Minibinder variants against an Rrf2 family transcriptional regulator

The target is an Rrf2 family transcriptional regulator from Streptosporangiaceae.

Target sequence: MRLSARTQYALRAAAELAAAPPGPVPAEKIAVAQDIPRRFLDNILLQLRRAGLIHSQRGPDGGYWLARPATEITLADVIVVVEGVSQDSERFPGVAGPLANVWSALREYEHATLTEITLAHIASGSLPPL

Starting binder sequence: SSELEEFYAEREEEWEEADRLLDAMDALEYSDGGDEGNPELDALEDADEASMDELWDAYEEFLAANA

All structures here are computed, as is every judgment that a substitution helps, harms or preserves binding; nothing is measured.

1. D26G removes a side chain from the binder's first helix, where D26 lies against target R58 and hydrogen bonds to its backbone. Once D26G is introduced, the predicted interaction persists essentially unaltered. G26 only grazes R58, which suggests that this loop contact contributes little. The starting design remains the current lead.

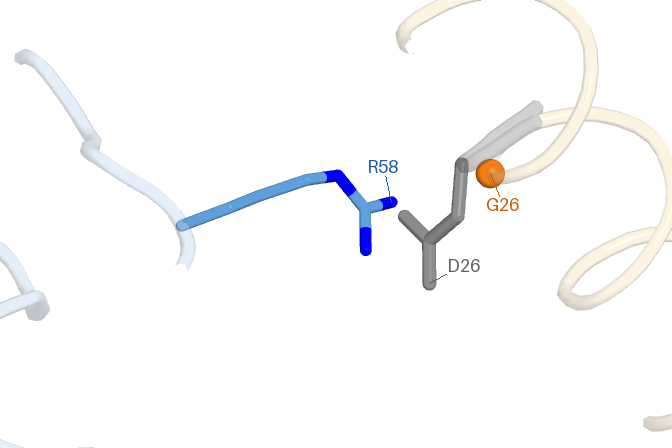
D26G beside target R58, with the old side chain in gray, the new one in orange and target residues in blue. Dashes in these pictures mark polar contacts in a single prediction; the discussion ignores those that don't recur across predictions.

2. E49Y puts an aromatic ring on the second helix in place of a glutamate that forms a salt bridge with target R50. With E49Y in place, the target is predicted to be engaged far worse than by the current lead. The variant finds no reliable placement, so either the lost charge or the added bulk could be responsible. It is dropped.

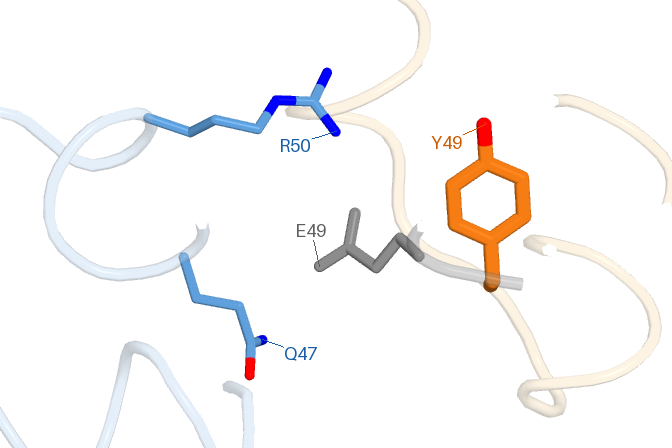
E49Y laid onto the earlier design's pose, with target Q47 and R50.

3. M52K and L55H are made together on the second helix, where M52 rests on target F40 and N43, and L55 brushes F40. The modeled complex suggests that the pair greatly loosens binding, and it is discarded. No convincing docked arrangement emerges. Polar groups may suit the surroundings of F40 poorly, but the two effects cannot be separated.

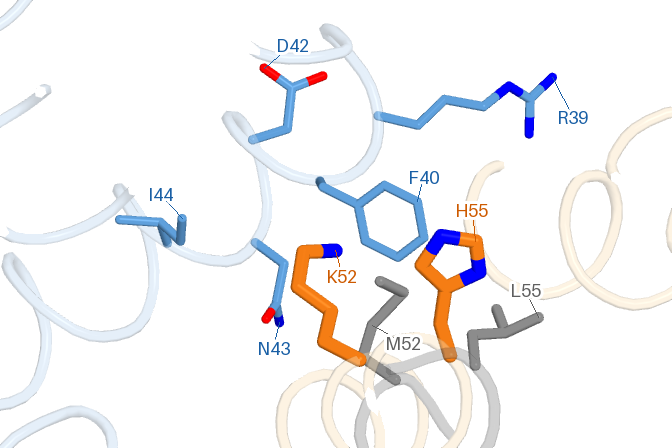
M52K and L55H laid onto the earlier design's pose, with target R39, F40, D42, N43 and I44.

4. Y59F removes the hydroxyl from a second-helix tyrosine that packs against target A5, Y9 and F40 and hydrogen bonds to Y9. Predicted engagement by the Y59F variant is about unchanged. F59 keeps all three packing partners but loses the hydrogen bond, and binder E45 loses its bond to the backbone of target R50. The hydroxyl appears dispensable while the ring stays. The current lead keeps Y59.

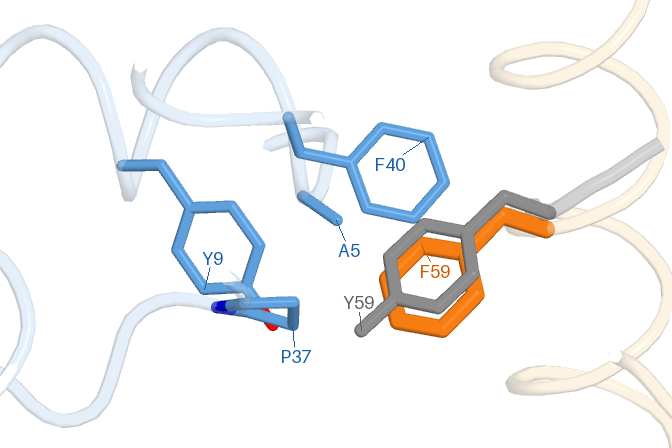
Y59F with target A5, Y9, P37 and F40.

5. L22R replaces a first-helix leucine that has no lasting contact with the target. Once L22R is introduced, the predicted interaction strengthens. R22 reaches target D42 and packs against it. A long, positive side chain plausibly suits this acidic neighbor, although no salt bridge is seen. This variant becomes the current lead.

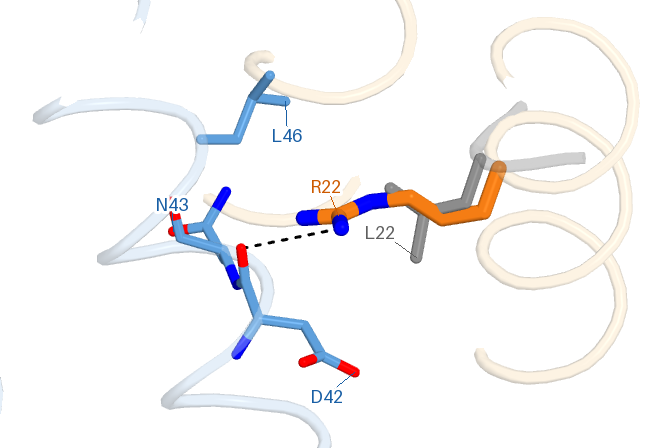
L22R with target D42, N43 and L46.

6. Y30W and W56R alter one aromatic residue on each helix. In the current lead, Y30 only skims target R58, while W56 packs against target R6, Y9, F40 and I44 and hydrogen bonds to N43. With both in place, predicted engagement is far worse, and no dependable pose is found. W56R is the likelier cause, since it puts a positive charge into a largely hydrophobic site beside target R6, but it is not tested alone. Neither is kept.

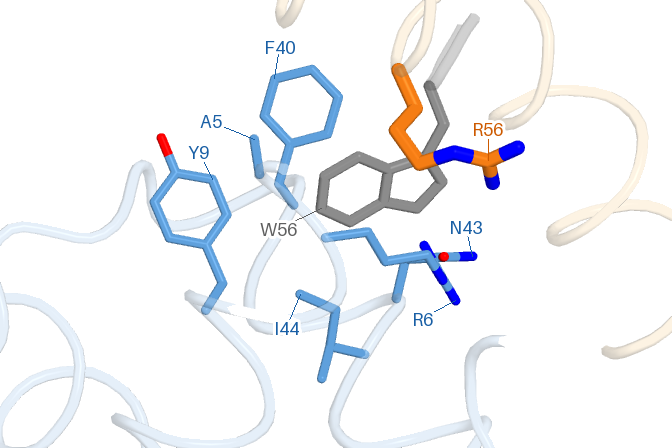
W56R with target A5, R6, Y9, F40, N43 and I44.

7. W56F gives a smaller ring to that same binder position, where tryptophan touches target R6, Y9, F40, N43 and I44. The modeled complex suggests that W56F loosens binding relative to the current lead. F56 preserves the packing partners but cannot hydrogen bond to N43. The indole NH, the broader ring surface or both probably matter, and W56 stays.

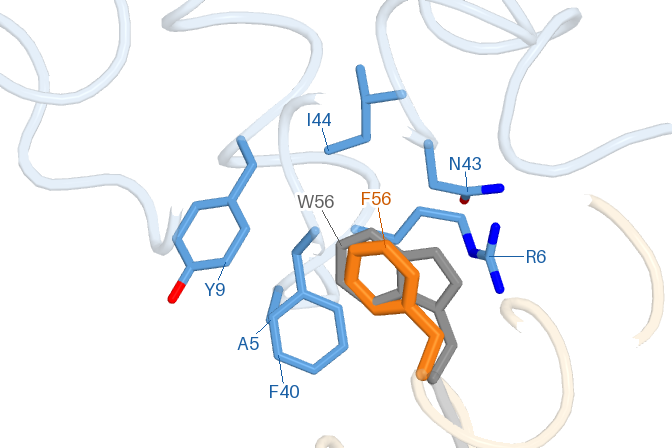
W56F with target A5, R6, Y9, F40, N43 and I44.

8. A64E adds an acid near the end of the second helix, where alanine makes no consistent target contact. Predicted engagement by the A64E variant holds about level. E64 forms a salt bridge with target R2, while binder E45 stops packing on target L46. An ion pair at the edge of the interface may gain little over contact with water. The substitution is not adopted.

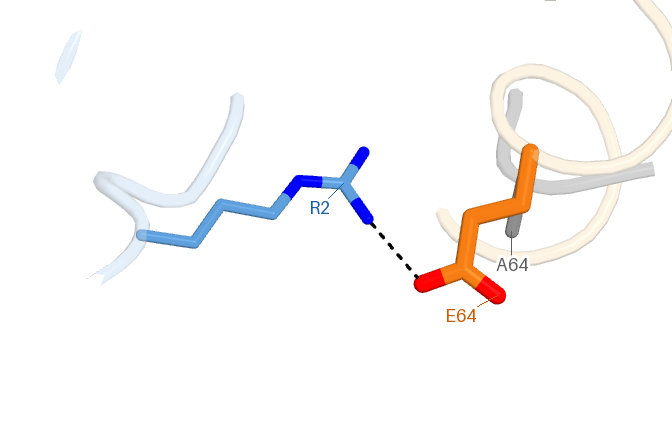
A64E with target R2.

9. D48H and M52K both fall on the second helix. D48 lightly touches target N43 and L46, and M52 packs against target F40 and N43. Once the pair is introduced, the predicted interaction weakens sharply. H48 settles on L46, which binder E45 leaves. K52 stays against N43 and hydrogen bonds to the backbone of target R39, but gives up F40. Both variants carrying M52K fare very badly, hinting that F40 needs a nonpolar neighbor here, though neither isolates the substitution. The current lead stands.

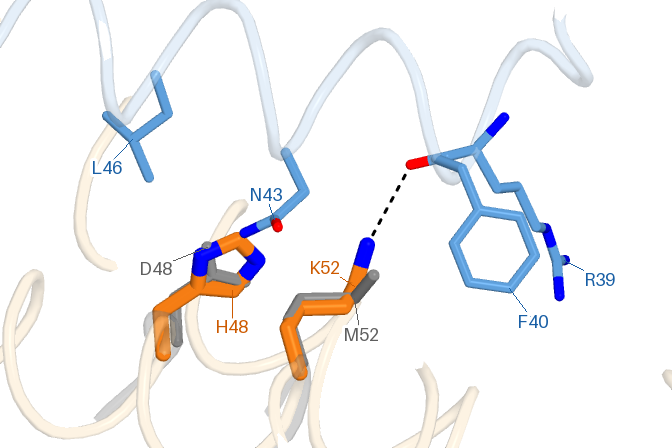
M52K and D48H with target R39, F40, N43 and L46.

10. D26E lengthens a first-helix acid that, in the current lead, has only marginal contact with target R58. With D26E in place, the target is predicted to be engaged about as well as before. E26 packs on R58 and hydrogen bonds to its backbone, while binder E45 loses touch with target L46. As with glycine, changing this loop contact seems to matter little. D26 is retained.

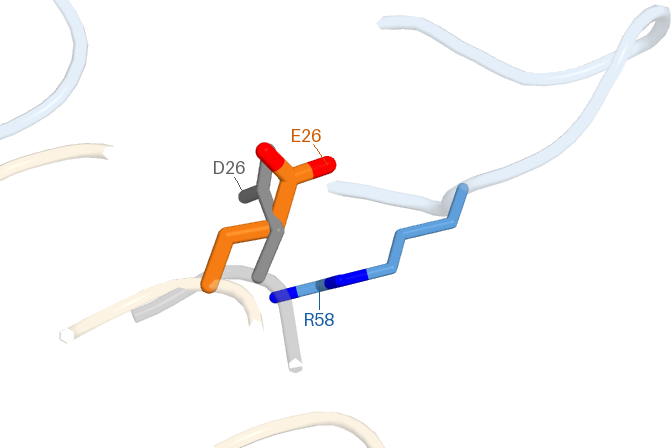
D26E with target R58.

11. E49Y is tested again, now in the binder carrying R22, where E49 still pairs with target R50. The modeled complex suggests that E49Y loosens binding relative to the current lead. This time the variant docks, with Y49 against target Q47 and binder D48 gaining a hydrogen bond to target N43. These contacts apparently do not offset the cost of exchanging glutamate for a ring, and the variant is set aside.

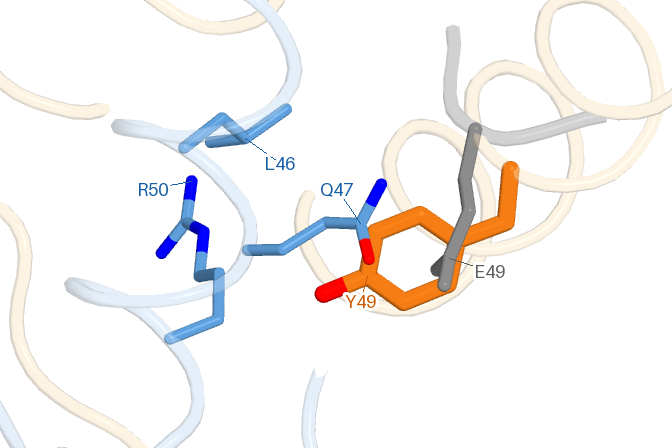
E49Y with target L46, Q47 and R50.

12. E49K reverses the charge of the same binder glutamate, a salt-bridge partner of target R50. Predicted engagement by the E49K variant stays much the same. K49 has no stable target contact. Binder D46 also loses R50, and binder E45 loses target L46 and R49, but binder E29 picks up a salt bridge with R50. The acids seem able to substitute for one another, so lost charge alone is unlikely to explain the tyrosine results. E49 stays.

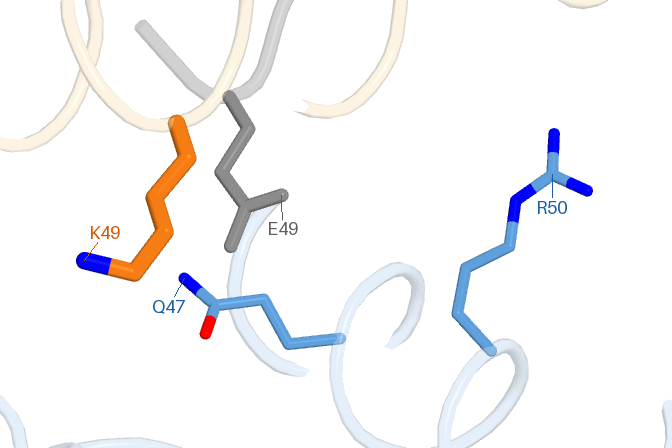
E49K with target Q47 and R50.

13. S51I places a branched hydrophobic side chain on the second helix, where serine has no regular contact with the target. Once S51I is introduced, the predicted interaction strengthens. I51 makes no lasting target contact either, and binder E45 loses its packing on target L46, so the contacts do not explain the gain. An effect on the binder's own fold is possible. The variant, carrying R22 and I51, becomes the current lead.

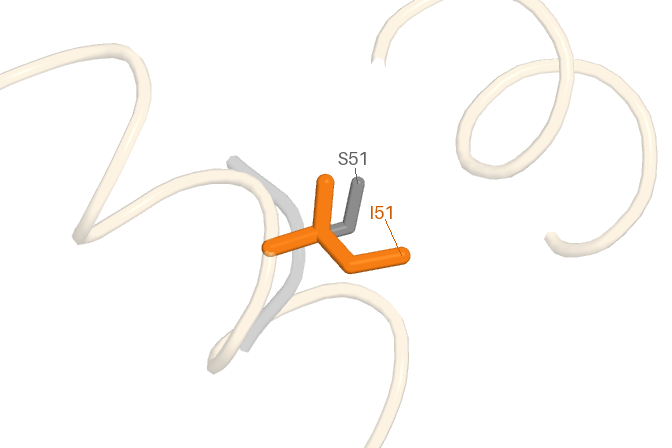
S51I, with no target residue close enough to be drawn.

14. E49M makes binder position 49 nonpolar; in the current lead its glutamate only just reaches target R50. With E49M in place, predicted engagement matches that of the current lead. M49 packs on target L46 and Q47, and binder E45 regains L46. Meanwhile binder L4, Y8 and E29 lose target P37, R39 and R49, respectively. Flexible side chains seem acceptable at 49, whereas the rigid tyrosine ring may be hard to accommodate. M49 is not carried forward.

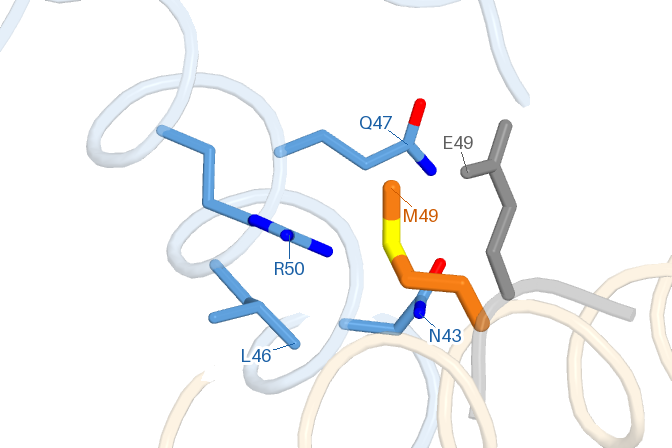
E49M with target N43, L46, Q47 and R50.

15. L41W and E45Y put two aromatic residues early in the second helix. L41 has no persistent target contact, while E45 packs against target R50 and forms a salt bridge with it. The modeled complex suggests that the pair tightens binding. W41 and Y45 both pack on target L46 and R50, and binder D42 now supplies a salt bridge to R50. Binder E49 gains a salt bridge with target R6 and a hydrogen bond to target N43, while binder E60 loses its bond to the R6 backbone. Broad rings probably suit both the leucine and the long arginine side chain, though neither substitution can be credited alone. Both enter the current lead.

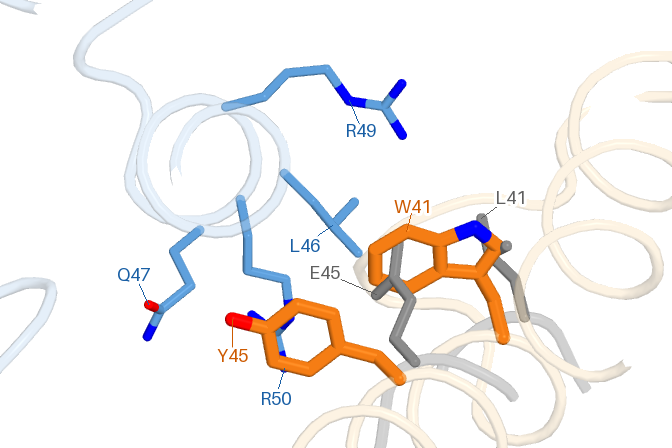
E45Y and L41W with target L46, Q47, R49 and R50.

16. E36R reverses a charge in the loop between the binder's helices, where E36 has glancing contact with target R50. Predicted engagement by the E36R variant is essentially unchanged. R36 is just as peripheral, probably too loosely associated with R50 for its charge to count. The current lead keeps E36.

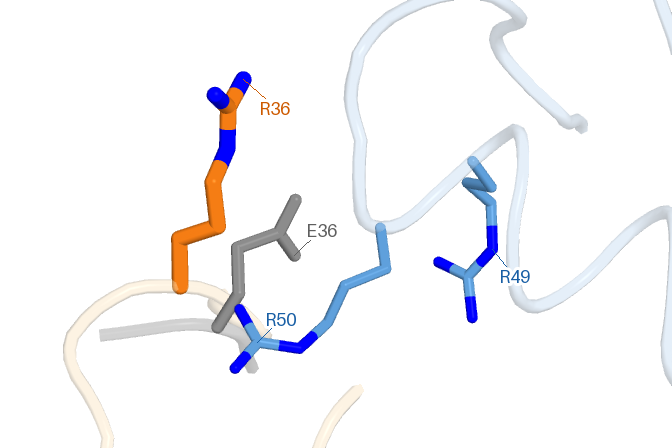
E36R with target R49 and R50.

17. Y8F and D19E are conservative substitutions on the first helix. Y8 packs against target R39, and D19 forms a salt bridge with it. Once both are introduced, the predicted interaction persists about unaltered. F8 touches target P37 and F40 as well as R39, E19 keeps the salt bridge, and binder E12 adds another to R39. A ring and an acid still flank that arginine, which may be why the extra contacts add little. Neither substitution is adopted.

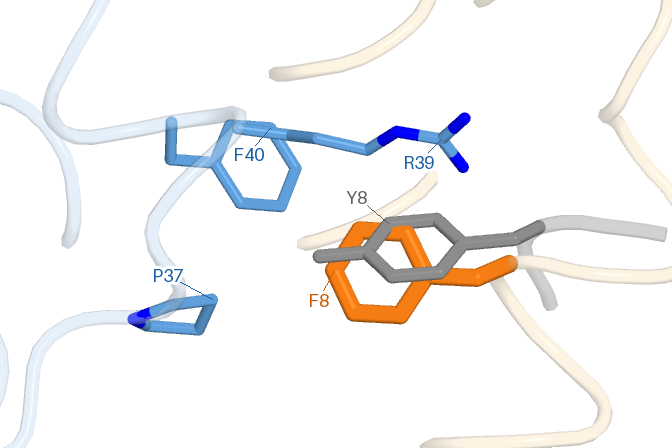
Y8F with target P37, R39 and F40.

The best design overall is variant 15, which carries L22R, L41W, E45Y and S51I. It is predicted to bind far better than the starting design, and its interface is modeled with confidence.

Final binder sequence: SSELEEFYAEREEEWEEADRLRDAMDALEYSDGGDEGNPEWDALYDADEAIMDELWDAYEEFLAANA

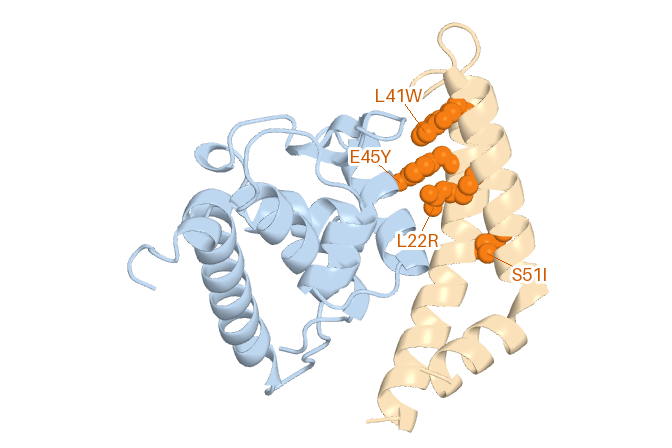
The final complex, with the target in pale blue, the binder in pale orange and side chains that differ from the start as orange spheres.

The predictions favor a binder that covers the hydrophobic surface around target A5, Y9, F40 and I44. Tryptophan is preferred at binder position 56, where it also hydrogen bonds to target N43. Position 59 accepts tyrosine or phenylalanine, and binder M52, F7 and W15 complete the packing around F40. At target L46 and R50, the favored arrangement is the aromatic pair of binder W41 and Y45. Binder R22 and I51 also improve predicted binding, although neither is among the final model's steady contacts.

Acidic residues meet the surrounding arginines: binder D19 pairs with target R39, D26 and E29 with target R58, E29 also with target R49, D42 with target R50, and E49 and D53 with target R6. Those tested individually, at binder positions 26 and 49, can be replaced without predicted loss, and an extra salt bridge at the rim brings no clear gain. The predictions argue against tyrosine at binder position 49 and a smaller ring at 56. They also discourage positive charges at 52 and 56, though that evidence comes only from paired substitutions.